The target is a CYIR protein from Plasmodium, or possibly one domain of it. Its binding site is mostly helical, with aromatic and aliphatic side chains, a few small polar ones, and several lysines and arginines.

Target sequence: MDYNIIYDWYKTFSCLKTIRKINTFVSHNKEKANVEELKIINENKYVSHSIAILTAIGILTTFRKLRRVKFFMFRPILLDVFGLTTSCSFLYLHALYLSRNTISKLIQLNLKESANEGIGNYVVDMYKKEEPKDYLNLVKKAL

Starting binder: MKDFEKMSDEELLKEALKLARRTMELLAKKAAGDSSEEDDDELDEVAFELNQAMVVVFERALSQ

A model of the two together, with the target as the first chain:
């Protein structure tokens, strides 16, 4: 098991605000990105999205199977409410997790290829300022 | 920060429902493009808390 994958998930939950802000910046400034940055931003994520959707369906199915359990026996509408909201919440948090991976790759690219053009310097500066310990972990991965 | 494991079943379900309602309101607002930065900050918090509450709900349901 790769501990770095588990750590990255945990760190995403600890850094949600920073990740969301940087992701918004990247989404609005794609045209300023250089060619290598665009490859990272536009990386195909269909497999990861498909797994996330299947997981969300699994969450819904699991909640619907719980209606026979005493805990929910007299509360059937709660199962659908909890199933739907948990699935949607999971999909939201998964999207932020994928955004952290994209941001990590942009930072690592900037550390290896210090280009003056593009958006990498801003992404590095903002992440370094807001999440200095996680930035150091990303620097270690690049080396 | 809430300690869901110490709540009674009724307290847990009431709090989880509040979190679920608020999460869906904020997600709908974000999807419509109407969310503020304060709304997005709250969404991050309540979505995370909802998932923590759901783990406890699952654990109690599966223990029966």

The binder is a 64-residue minibinder that meets the target with two helices. These run from a patch around target F71, F72 and R75, across F82, T85, T86 and S89, to Y92 and the basic cluster of K17, R20 and K21. All structures and binding effects described here are computed, and none has been measured. Each mutant is made from the reference, the best design so far, and compared with it. The first reference is the starting binder.

Problem: What happens when L27I replaces a leucine in the binder's first helix with its isomer?

Solution: The mutation is predicted to diminish binding. Binder L27 rests against target C88 and Y92, whereas the mutant has no reliably modelled position on the target. Isoleucine branches closer to the backbone, so shape may matter here even when size and hydrophobicity are preserved.

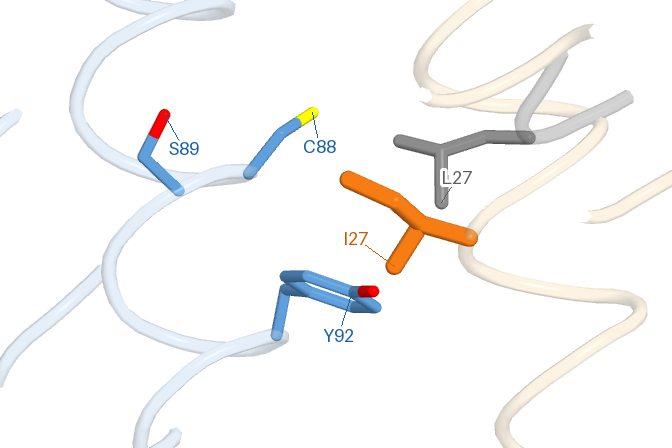
L27I is shown with the old side chain in gray, the new one in orange, and target C88, S89 and Y92 in blue. In every panel, a dashed line is a polar contact in that particular model; some don't hold up in repeat predictions, and the text doesn't count them.

Problem: How does the second helix respond to an aromatic ring, introduced by M54Y?

Solution: This mutant is inferior by the score. Binder M54 lies among target F63, F82 and T86, and where the tyrosine would sit is uncertain. A flexible methionine can bend between aromatic rings, which a rigid ring with a polar tip may be unable to do.

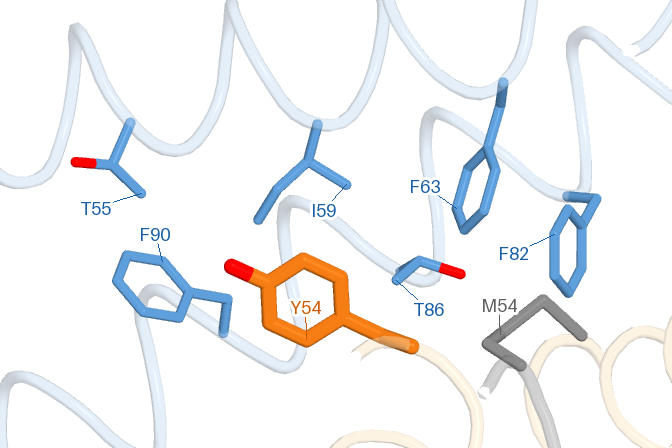
M54Y is shown among target residues including F63, F82 and T86.

Problem: What does L17F, a larger hydrophobic residue in the first helix, do to the complex?

Solution: It is predicted to destabilize the complex. The leucine touches target L78 and F82. No dependable arrangement emerges for the mutant, so crowding by the broader phenylalanine is only a possible explanation.

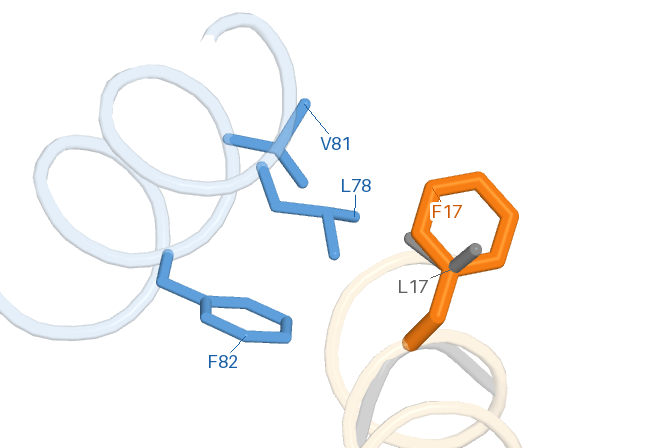
L17F appears beside target L78, V81 and F82.

Problem: Near the end of the second helix, A61V adds two methyl groups. What is their effect?

Solution: The predicted effect is negative. Binder A61 nestles against target L66, F71 and F72, while the valine cannot be placed with confidence. Alanine may let the helix approach this patch closely, and it also suits helical geometry better than valine does.

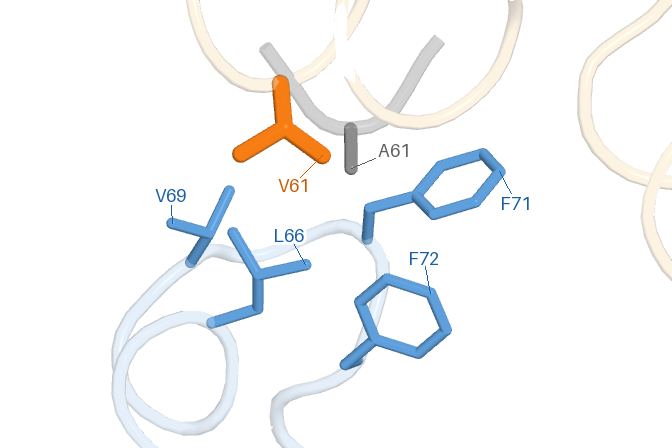
A61V is drawn with target L66, V69, F71 and F72.

Problem: What follows when E10W trades an acid for a large aromatic residue early in the first helix?

Solution: The trade is predicted to diminish binding. Binder E10 forms a salt bridge with R75 in a target loop. The tryptophan's contacts are uncertain, but it cannot supply a negative charge, so loss of that pairing is a plausible cause.

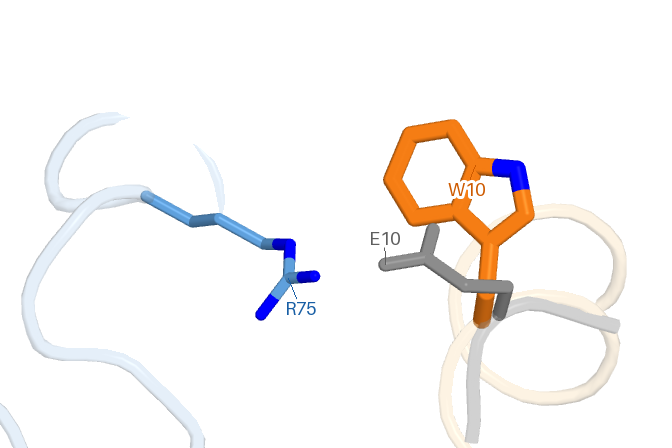
E10W, laid onto the earlier design's pose, is shown near target R75.

Problem: D44R reverses a charge in the second helix. How does this mutant compare?

Solution: It is far inferior by the score. Binder D44 touches target L16 and Y92, makes a salt bridge with R20 and hydrogen-bonds to Y92. The mutant yields no trustworthy bound structure. A long, positive side chain beside target K17 and R20 would probably replace attraction with repulsion, and might crowd the site too.

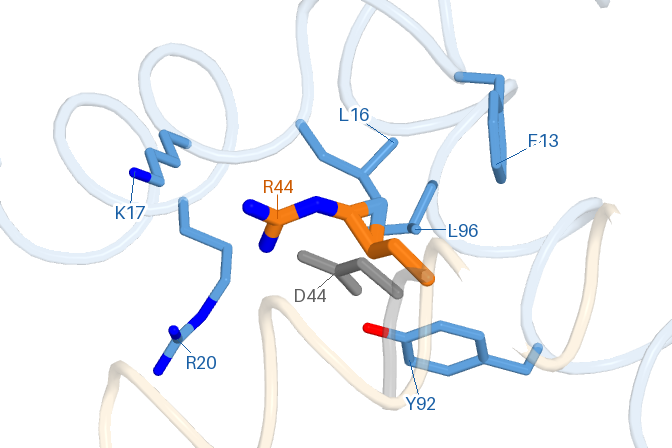
D44R is shown with target residues including L16, K17, R20 and Y92.

Problem: What if N51S shortens a polar side chain midway along the second helix?

Solution: The shorter residue is predicted to destabilize the complex, and the starting binder remains the reference. There, binder N51 hydrogen-bonds to target S89. Serine may be too short to reach across the interface, although the mutant's placement is too uncertain to confirm this.

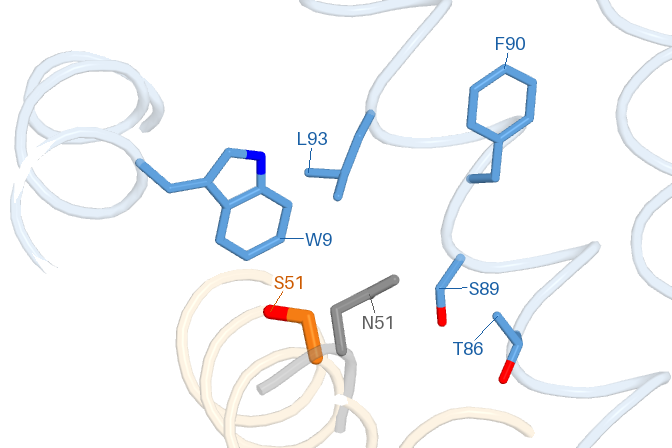
N51S appears with nearby target residues including T86, S89 and L93.

Problem: One position earlier, L50Y turns a leucine into a tyrosine. What is the result?

Solution: The mutation is predicted to boost binding, and this mutant becomes the reference. The leucine rested on target T85. Tyrosine lies against F82, T85 and T86, and forms hydrogen bonds with T86 and the backbone of F82. Its ring and hydroxyl seem well matched to a surface offering both carbon and polar partners.

Other contacts shift as well. Binder T23 picks up target T85, and binder M24 picks up target L84. Binder L17 and M54 lose touch with target F82 and T86, respectively, and the backbone of binder A47 gives up a hydrogen bond to target S89.

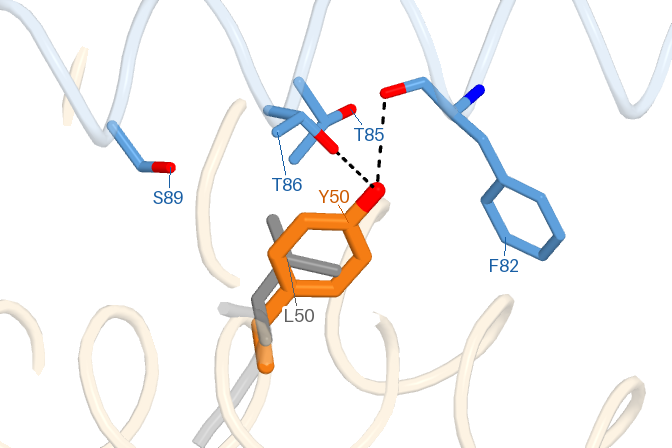
L50Y is drawn against target F82, T85, T86 and S89.

Problem: With Y50 in the binder, how does A61E, an acid near the end of the second helix, fare?

Solution: Its predicted effect is negative. In the reference, the alanine touches target F71 and F72. Glutamate touches V69 and F71 and hydrogen-bonds to the backbone of K70 and F71. Elsewhere, gains include a salt bridge from binder D9 to target K70, while binder L13 loses target L78 and binder Q64 loses target F71.

The new polar contacts do not explain the decline. Since valine also fell behind alanine, this position may simply favor a small side chain.

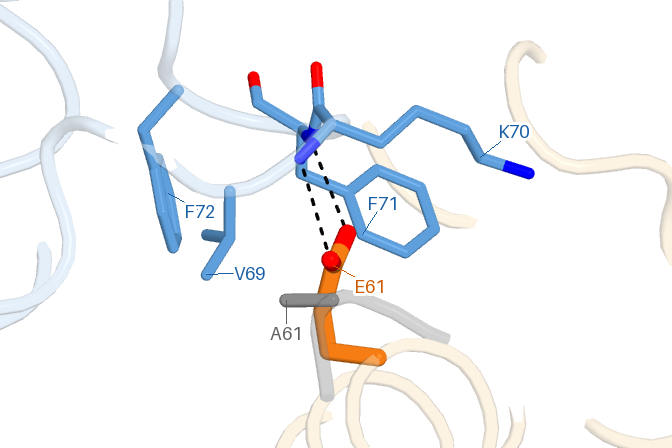
A61E is shown beside target V69, K70, F71 and F72.

Problem: What comes of E37D, which shortens an acid at the start of the second helix?

Solution: Predicted binding is essentially unchanged, so the reference keeps E37. In this comparison the glutamate only grazes target R20 and K21, and aspartate grazes R20. Both retain a negative charge near the basic cluster, and length seems to matter little for such a loose contact.

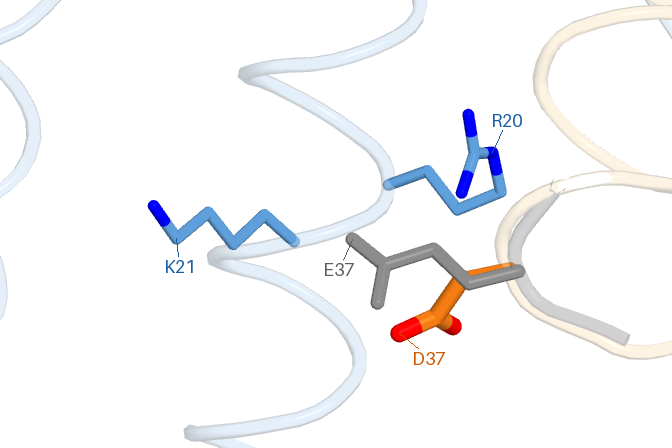
E37D appears near target R20 and K21.

Problem: Returning to binder position 44, what does histidine do in D44H?

Solution: The predicted effect is about neutral, and D44 stays. Aspartate's salt bridge to target R20 and hydrogen bond to Y92 disappear, while histidine keeps the L16 contact and adds F13. That packing may offset the lost polar bonds. The salt bridge thus looks dispensable in this reference, suggesting that arginine's large penalty in the starting binder owed something to its own charge or size.

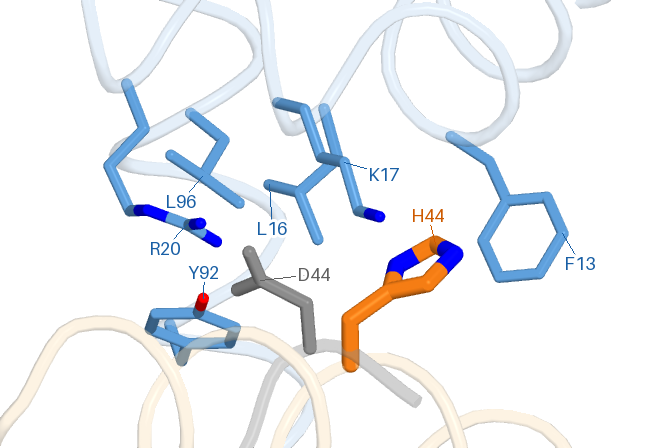
D44H is drawn with target residues including F13, L16, R20 and Y92.

Problem: F48V replaces a ring in the second helix with a small branched side chain. Where does this mutant stand?

Solution: It is superior by the score, and V48 joins Y50 in the reference. Phenylalanine pressed against target F13, whereas valine only brushes F13 and L16. The contacts alone do not account for the gain, though the bulky ring may have hindered the seating of the helix.

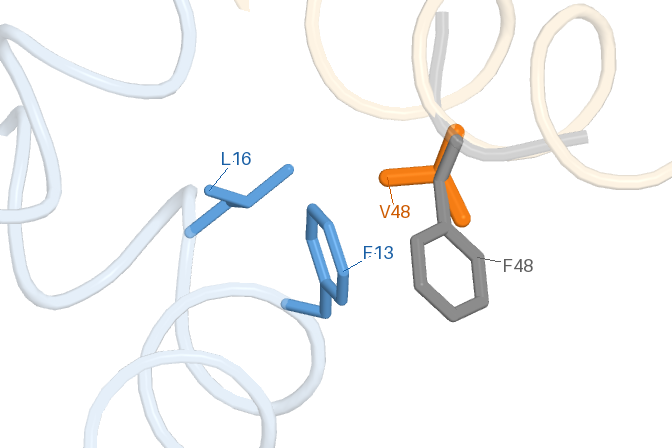
F48V is shown next to target F13 and L16.

Problem: Next door on the same helix, what happens when A47I enlarges an alanine?

Solution: The mutation is predicted to stabilize the complex and is carried forward. Alanine scarcely reached target S89, but isoleucine sits against S89, Y92 and L93, probably filling space beside a largely nonpolar surface. Binder D44 also gains contact with target K17, and binder N51 with target F13.

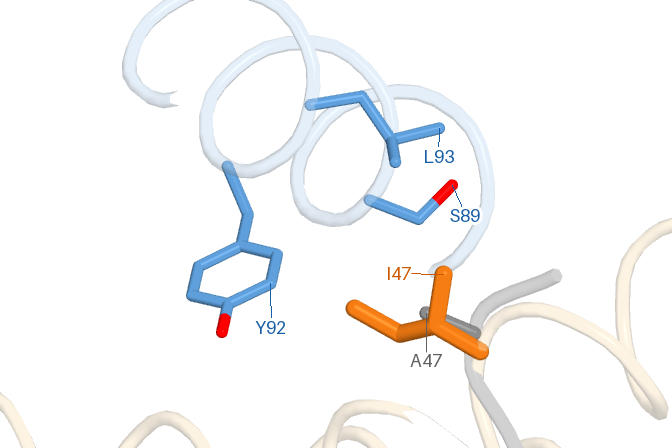
A47I appears with target S89, Y92 and L93.

Problem: How does F58L, from aromatic to aliphatic late in the second helix, affect the new reference?

Solution: The two designs are about level by the score, so F58 is retained. Phenylalanine touches target F63 and L66, while leucine touches only F63. The extra reach to L66 apparently contributes little.

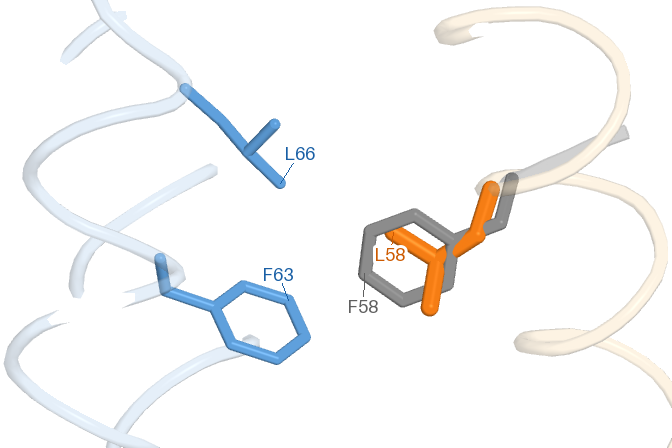
F58L is drawn beside target F63 and L66.

Problem: What is the effect of R21L, which swaps a charge for a hydrophobic residue in the first helix?

Solution: It is predicted to leave binding much as it was, and it is not adopted. Binder R21 has no consistent partner on the target, and leucine just skims target V81. The position seems too peripheral for a leucine to bury much surface.

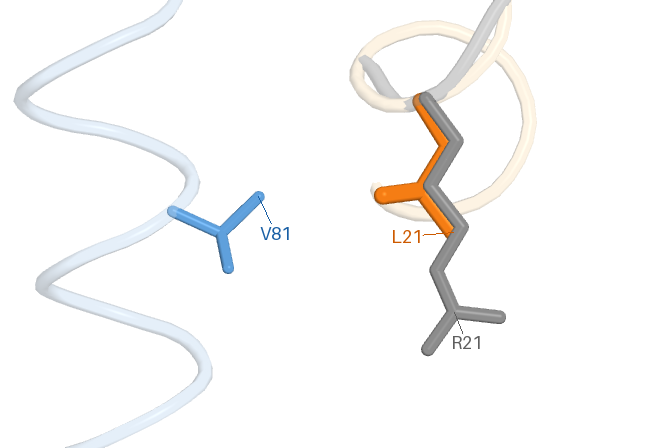
R21L is shown near target V81.

Problem: Back at binder position 51, what does the polar ring of N51H bring?

Solution: Predicted stability hardly changes, and N51 stays. In the current reference, asparagine touches target F13 and no longer shows its initial hydrogen bond to S89. Histidine makes that bond and contacts both F13 and L93. The cost of removing water from its ring may cancel these additions, so a richer set of contacts need not raise predicted affinity.

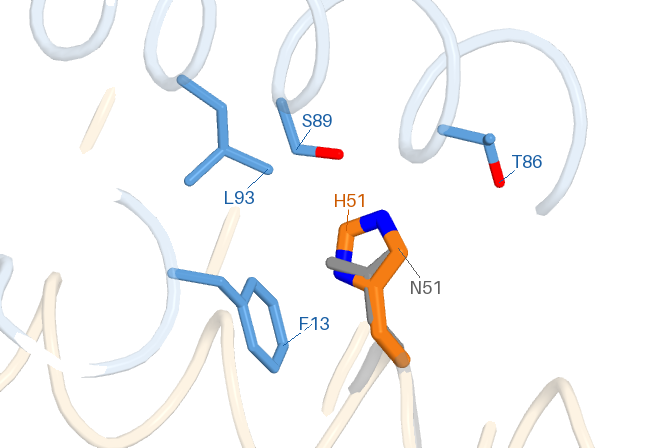
N51H appears among target F13, T86, S89 and L93.

Problem: What if D40E lengthens an acid early in the second helix?

Solution: The predicted effect is negligible, and the reference keeps D40. Both side chains lie against target R20. With the same charge and the same partner, the added methylene apparently has little to contribute.

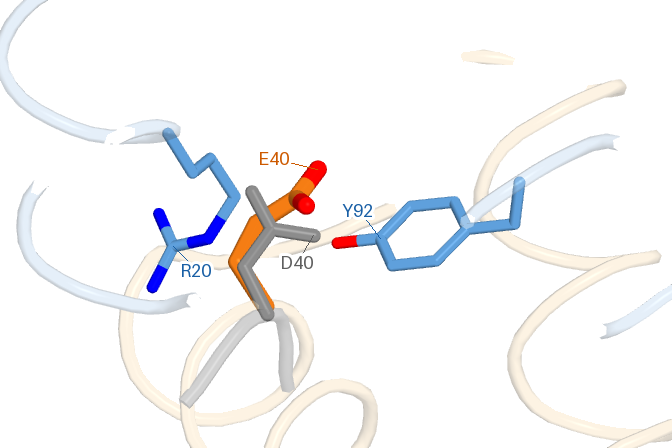
D40E is drawn with target R20 and Y92.

Problem: A20M puts a long, flexible side chain in the middle of the first helix. How does the complex respond?

Solution: The mutation is predicted to diminish binding. Alanine sits against target T85, and methionine extends this contact to V81 and F82, while binder F58 gains target T62. However, binder E10 loses its salt bridge to target R75, binder L13 loses contact with that same arginine, and binder L17 loses target V81. The extra bulk may nudge the first helix away from its other partners.

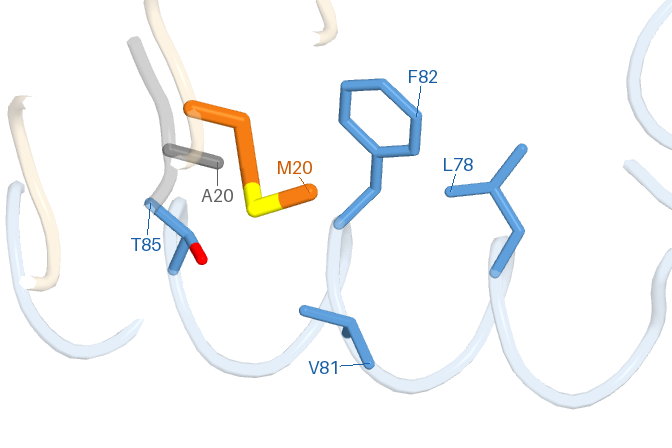
A20M is shown with target L78, V81, F82 and T85.

The best design overall is A47I/F48V/L50Y. It is far superior to the starting binder by the score, and its interface is predicted with confidence.

Final binder: MKDFEKMSDEELLKEALKLARRTMELLAKKAAGDSSEEDDDELDEVIVEYNQAMVVVFERALSQ

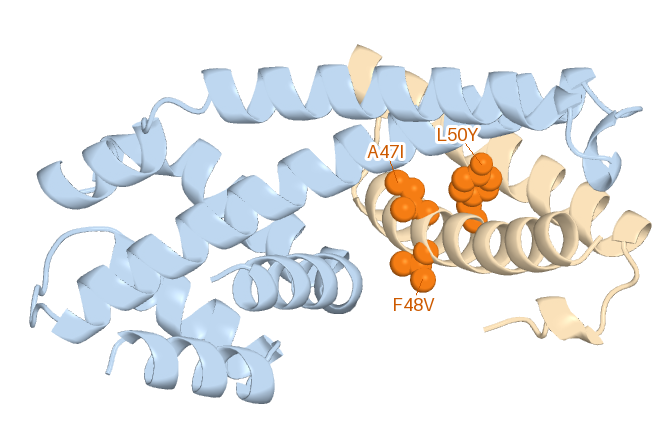
The whole final complex is shown with the target in pale blue, the binder in pale orange, and the side chains of A47I/F48V/L50Y as orange spheres.

What, then, does this target want from a binder? At the center of the site, the predictions favor a tyrosine at binder position 50, which combines packing with hydrogen bonds to target T86 and the F82 backbone. They also favor isoleucine at position 47, against target S89, Y92 and L93, and valine over phenylalanine at position 48, beside target F13.

Around that center, they favor hydrophobic residues of a suitable shape: leucine at binder positions 17 and 27, flexible methionine at 54, and small alanines at 20 and 61. Acids complement the target's basic edges, with binder E10 facing target R75, and binder E37, D40, D41, D44 and E45 facing target K17, R20 and K21. There is latitude in acid length at binder positions 37 and 40, and room for histidine at 44 or 51 and leucine at 21 or 58.

The predictions argue most strongly against arginine at binder position 44. They also disfavor tryptophan at 10, phenylalanine at 17, isoleucine at 27, serine at 51, tyrosine at 54, and the larger residues tried at 20 and 61, even where those make new contacts.